The starting design is a 123-residue nanobody (VHH) that sits against a strand and the neighbouring helices of its target, a glutaredoxin from Pseudomonadota. All structures and outcomes described here are model predictions, and experiments might show otherwise.

Target sequence: MAKVEIYTKAYCPYCTHALALLKSKSADYNEIKIDGDMAMRSAMIERSNGGYTVPQIFINDVLVGGCDQLVALERSNQLDALLDAK

Starting binder sequence: EVQLVESGGGLVQPGGSLTLSCAASGFSFSFYPMAWYRQAPGKKRELVAGINIIGSTKYMDSVKGRFTISRDNAKNSVYLQMNSLRAEDTAVYYCATSRSALDISPSANYSLWGQGTLVTVSS

Here is the predicted structure of the unmutated complex.
Amino acid sequence: MAKVEIYTKAYCPYCTHALALLKSKSADYNEIKIDGDMAMRSAMIERSNGGYTVPQIFINDVLVGGCDQLVALERSNQLDALLDAK
Amino acid sequence: EVQLVESGGGLVQPGGSLTLSCAASGFSFSFYPMAWYRQAPGKKRELVAGINIIGSTKYMDSVKGRFTISRDNAKNSVYLQMNSLRAEDTAVYYCATSRSALDISPSANYSLWGQGTLVTVSS
């Protein structure tokens, strides 16, 4: 299974939706909560090439983007292959 | 070893056609976007066309309708079909990729580049 990382915060409906999709795939994701952590928020922004909103999702260190981008991968039948890659 | 190798450049008359190829090796090609850039002498490198992992494409305005980007994941290759070539298309053409699956804009952080292939459009 691929290494999956997702940056989130509390009270984030897009985060909830993205997490639900990842859970439905049985992905072994690492949730990185940025609440009250300015250093972690800054790291997320730099790593995502300026993405300042949550969620920000990485699969095997490749930037996917946010919830809409994760859904686009699923709708195009690409998400399973990404999650199965090593 | 991770690399991108362009081919297919050459001398062609105005109105002619060329197909550029870029062969990728050493990484899981199908999980990465691909782009073609070009650089004419004395000019900045500019994005010509891009294709992401779900098949969405982007073209600079001056090549729309004349150039077509495509990819063949089974051959680890991306192609640029160039039709109706003009003198201003003369440049060294580079293929490139980034670690951003869907972003094929000029602001994507393209970190792996080929050595380039020269296209000359001249009568």

Residues are numbered sequentially along each chain, not by an antibody scheme. The binder's CDR3 runs beside the target strand, where R99 and A101 form main-chain hydrogen bonds with the backbone of target L63 and S100 rests against the same residue. Binder L102 reaches the helical residues Q69 and L73. From CDR2, I53 and I54 lie against target L73 and S76, respectively. From CDR1, F31 covers target A81, L82 and A85, while Y32 meets target V62. This design is the initial running best, and each variant is built on and compared with the running best of the moment.

The first design makes two CDR3 edits, S to R at position 105 and Y to F at position 110, and the binder's predicted hold on the target loosens greatly. Neither original residue touches the target consistently, and the variant cannot be placed reliably. One edit adds a long, charged side chain and the other removes a hydroxyl, but their effects cannot be separated and the contacts do not explain the loss.

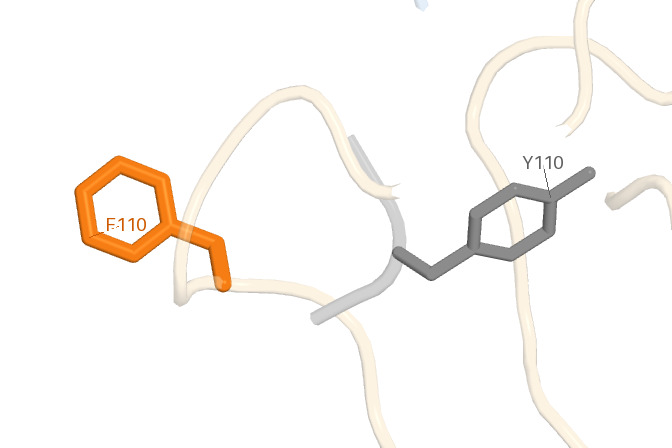
Y to F at position 110, with the variant laid onto the earlier pose, the old side chain gray and the new one orange; target residues, blue in close-ups, are too distant to be drawn here. Dashes in these pictures mark polar contacts in a single prediction; the discussion ignores those that don't recur across predictions.

For R to L at position 99, in CDR3, the predicted outcome is a large loss of affinity. The arginine bonds to target L63 through its backbone, which leucine could in principle also do, yet the variant has no dependable pose. The side chain therefore seems to matter, perhaps because its positive charge complements the nearby target D61.

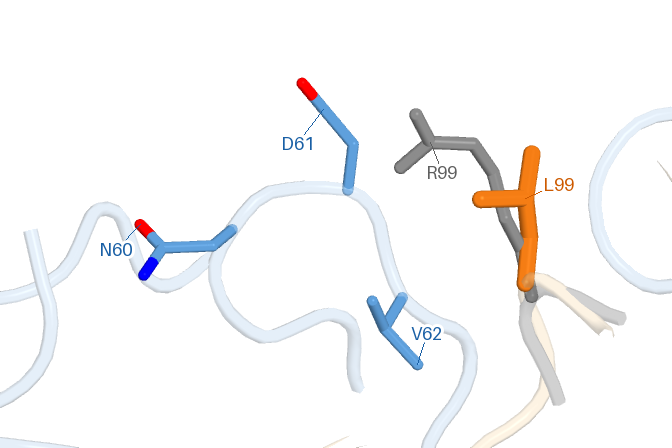
R to L at position 99, with target N60, D61 and V62.

Predicted affinity for the design with P to G at position 106 goes down sharply. This CDR3 proline has no lasting contact with the target, and the placement of the glycine variant is uncertain. Glycine allows the backbone far more freedom, so it may make the loop harder to hold in its binding shape.

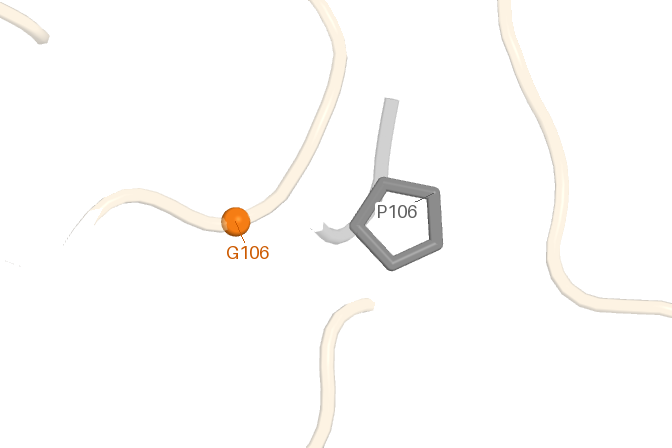
P to G at position 106, with no target residue near enough to be drawn.

The edit S to E at position 107 counts as a heavy predicted loser for binding the target. The serine, also in CDR3, makes no regular contact, and with glutamate no convincing complex emerges. Added bulk or negative charge could disturb the loop, but the contacts offer no explanation.

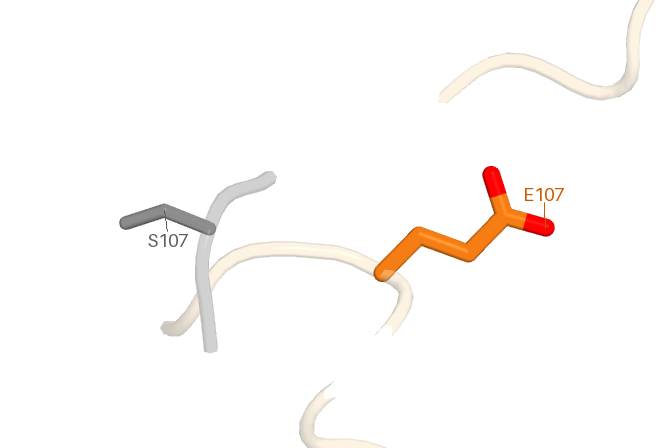
S to E at position 107, with the variant laid onto the earlier pose and no target residue within drawing range.

With I to S at position 53 and R to N at position 99, the modelled hold on the target becomes much looser. The original residues meet target L73 and L63, respectively, whereas their replacements cannot be located with confidence. Serine removes a hydrophobic partner for a leucine, and asparagine removes a positive charge beside the strand. Either or both could be responsible.

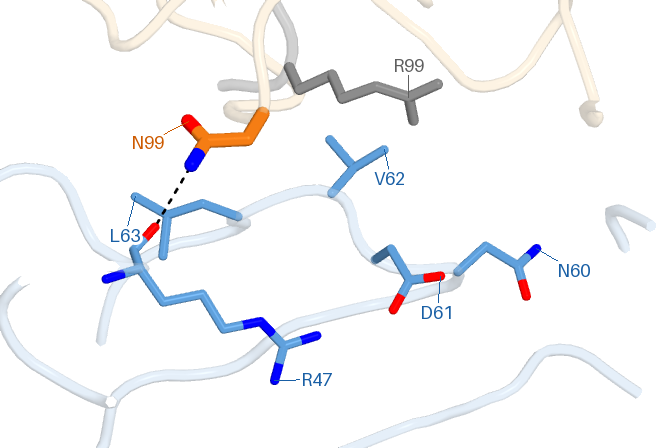
R to N at position 99, with target R47, N60, D61, V62 and L63.

Changing A to V at position 101 gives a predicted loss of affinity. The alanine pairs its backbone with that of target L63, and the valine design has no well-defined position on the target. Although the surroundings are hydrophobic, a side chain that branches so near the backbone may be hard to accommodate where the two main chains meet.

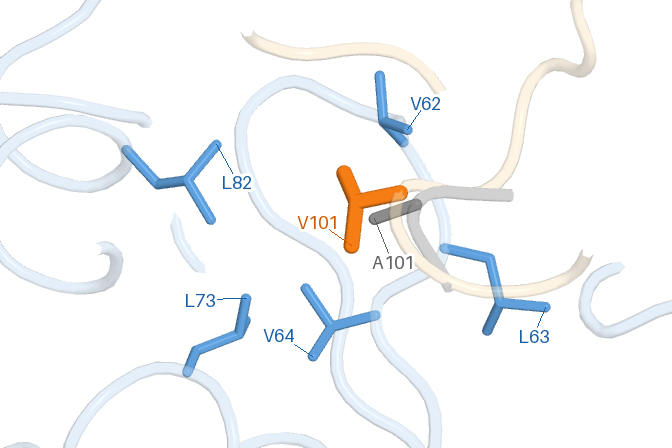
A to V at position 101, with target V62, L63, V64, L73 and L82.

Predicted affinity for the design with L to F at position 102 goes up substantially. Leucine at this CDR3 position touches target Q69 and L73, while phenylalanine keeps both and extends to V64 in the strand and A72 in the helix. The broad aromatic ring probably fills the largely nonpolar space between these elements more completely. CDR2 also adjusts, with binder I53 gaining a backbone hydrogen bond to target Q78 and binder I54 leaving target S76. This design becomes the running best, and F102 is carried forward.

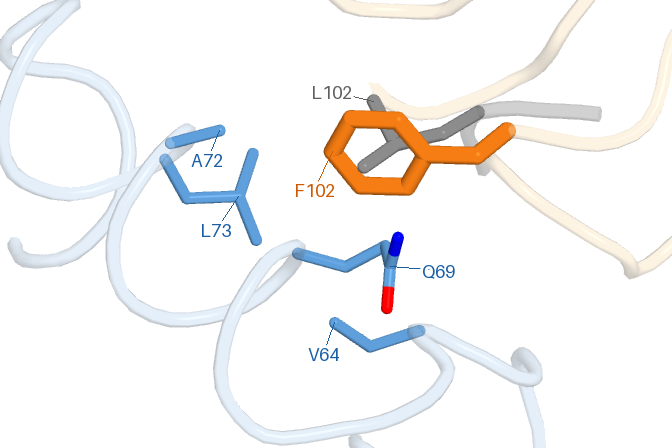
L to F at position 102, with target V64, Q69, A72 and L73.

Taken together, R to V at position 99 and N to T at position 109 rate as a major setback for predicted binding. In the running best, R99 bonds to the backbone of target L63, and N109, further along CDR3, only grazes the target loop residue N49. The variant yields no trustworthy pose. The result agrees with the earlier replacements of the arginine, although the threonine may share the blame.

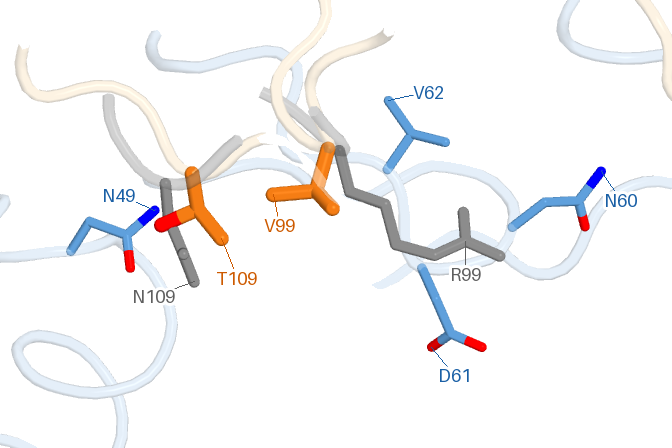
R to V at position 99 and N to T at position 109, with target N49, N60, D61 and V62.

With I to V at position 53 and P to N at position 106, the binder's computed hold weakens markedly. Beforehand, I53 lies against target L73 and bonds through its backbone to Q78, while P106 has no consistent partner. Afterwards the complex is too uncertain for contacts to be read. A shorter hydrophobic side chain and a less constrained loop are both plausible costs, and this design does not distinguish between them.

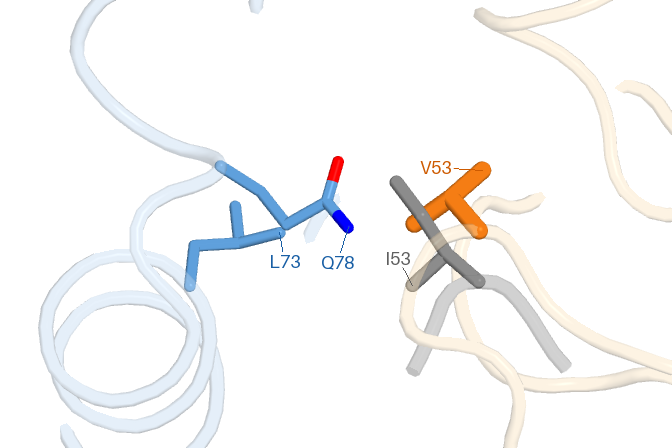
I to V at position 53, with target L73 and Q78.

For S to T at position 28, in CDR1, the predicted outcome is a gain of affinity. Neither residue keeps in contact with the target, so the interface does not account for the gain directly. Threonine retains the hydroxyl and adds a methyl branch, which might steady the loop that presents F31 and Y32. The running best now carries T28 and F102.

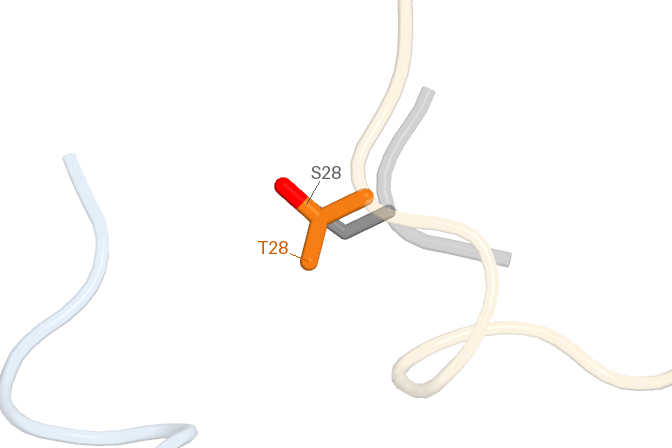
S to T at position 28, with no target residue close enough to appear.

Predicted affinity for the design with A to K at position 108 falls steeply. The CDR3 alanine has no persistent contact, whereas the lysine lies against target N49. An added contact is thus no guarantee of improvement, and confining a long, charged side chain here may cost more than it returns.

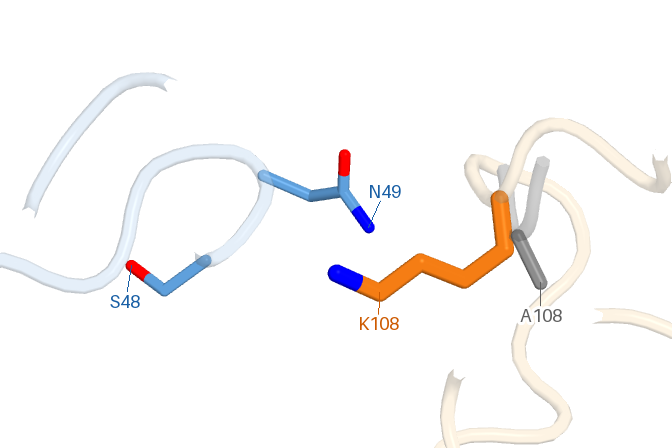
A to K at position 108, with target S48 and N49.

On its own, P to N at position 106 is a predicted loser for binding by a wide margin. Where proline had no regular partner, asparagine forms a hydrogen bond to the backbone of target N49, and binder I54 returns to target S76. These gains do not explain the outcome. One possibility is that losing the proline's rigidity outweighs the new bond in this sequence.

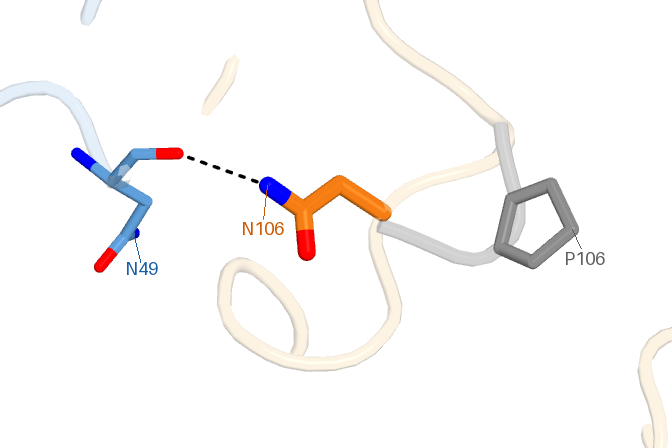
P to N at position 106, with target N49 and the old binder laid onto the new pose.

With I to V at position 53 and A to K at position 108, the predicted grip on the target slackens considerably. In the running best, I53 touches target L82 as well as L73. Valine, one carbon shorter, keeps the backbone bond to target Q78 but loses both leucines, which suggests that the full reach of isoleucine is useful. The lysine has no stable contact here, but it is already damaging alone, so the loss cannot be assigned to the valine.

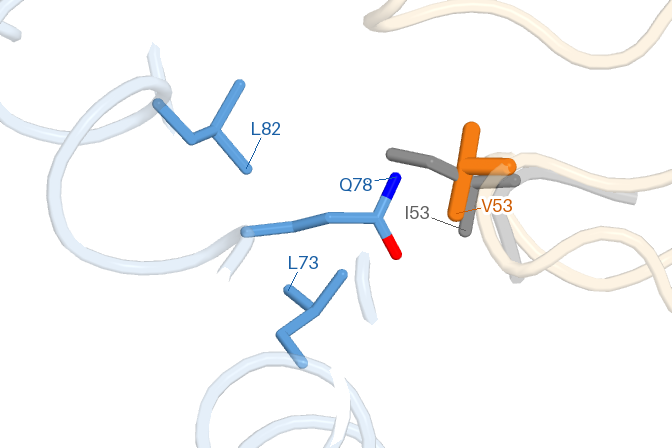
I to V at position 53, with target L73, Q78 and L82.

The edit A to S at position 101 brings a large predicted loss of affinity. The main-chain hydrogen bond with target L63 survives, which points to the side chain as the cause. Serine probably places a hydroxyl among the target's valines and leucines without a good polar partner. Read alongside the valine design, this suggests that the position needs a residue that is both small and nonpolar.

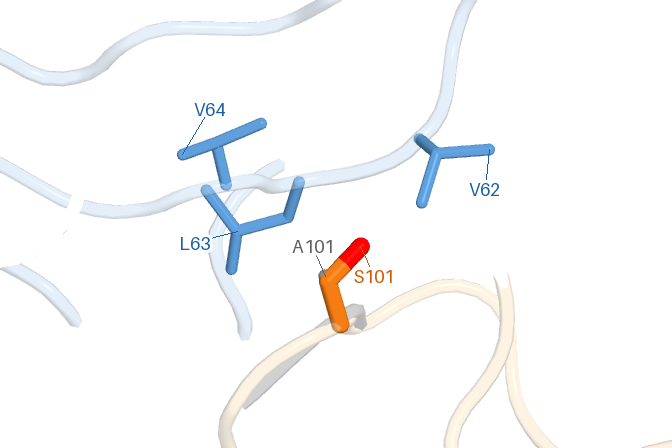
A to S at position 101, with target V62, L63 and V64.

When R to L at position 99 is made in the presence of T28 and F102, predicted affinity again drops a long way. The arginine's backbone pairing with target L63 gives way to a complex that cannot be modelled with any certainty. The improvements elsewhere apparently do not make the arginine dispensable.

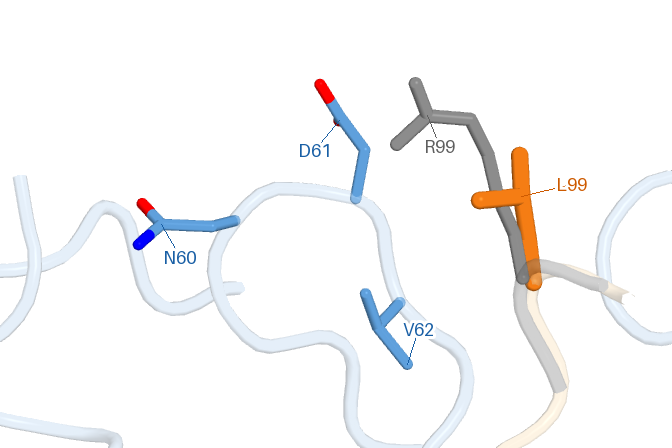
R to L at position 99, shown beside target N60, D61 and V62.

The combination of P to T at position 33 and P to N at position 106 is a predicted winner for binding the target. Position 33, in CDR1, has no sustained contact before or after the edit. Unlike the proline it replaces, N106 bonds to the backbone of target N49, and binder A108 and N109 now settle against N49 as well. Because the edit at 106 alone is strongly unfavourable in the same running best, T33 makes the difference in its presence, perhaps by letting the loops adjust to one another. T33 is not tested alone, so its independent value is unknown. Both edits are kept.

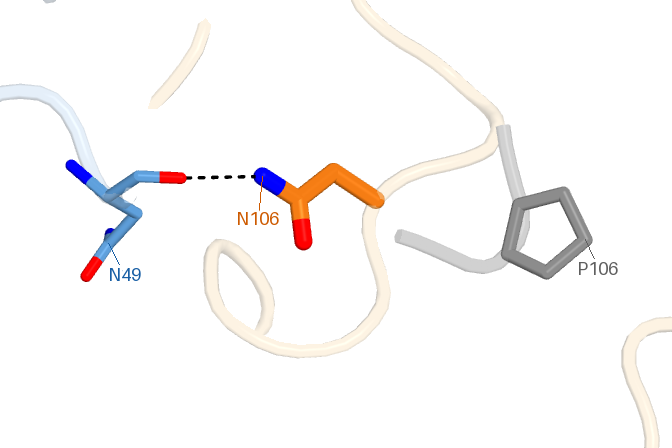
P to N at position 106 beside target N49, with the old binder laid onto the new pose.

This design is the best overall, with much stronger predicted binding than the start and a confidently modelled interface, in which binder N109 also forms a hydrogen bond to target N49. It carries S to T at position 28, P to T at position 33, L to F at position 102 and P to N at position 106.

Final binder sequence: EVQLVESGGGLVQPGGSLTLSCAASGFTFSFYTMAWYRQAPGKKRELVAGINIIGSTKYMDSVKGRFTISRDNAKNSVYLQMNSLRAEDTAVYYCATSRSAFDISNSANYSLWGQGTLVTVSS

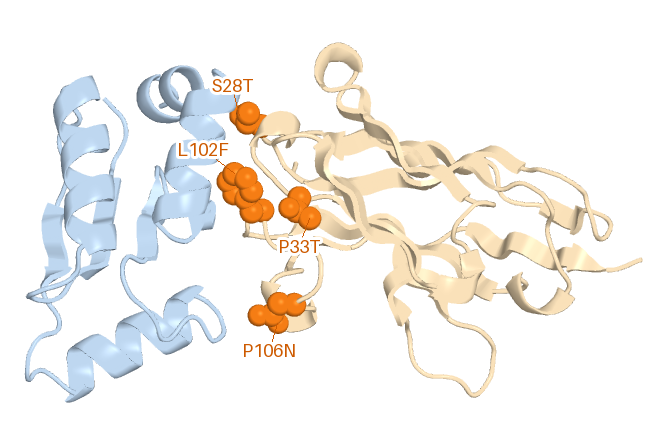
The whole final complex, with the target pale blue, the binder pale orange and the side chains that differ from the start as orange spheres.

Against this target, the predictions favour a binder that pairs its CDR3 backbone with the strand at target L63 and covers the adjoining hydrophobic surface. Within the binder, they favour arginine at 99 and a small, nonpolar alanine at 101, even though both bond through the main chain. An aromatic ring at 102, spanning target V64, Q69, A72 and L73, gives the largest single predicted gain. Isoleucine at 53 supplies hydrophobic reach to target L73, although its replacements appear only alongside other edits. Binder F31, Y32 and S100 also carry the interface, but no alternatives to them are tested.

Around this core, the predictions favour threonine at 28 and, provided threonine occupies 33, an asparagine at 106 that bonds to the target loop at N49. They disfavour uncharged replacements at 99, a branched or polar residue at 101, glutamate at 107, lysine at 108, and glycine or asparagine at 106 as a lone edit. Loop positions that scarcely meet the target should therefore not be treated as free to vary, and an edit at one of them is best judged together with the rest of the sequence.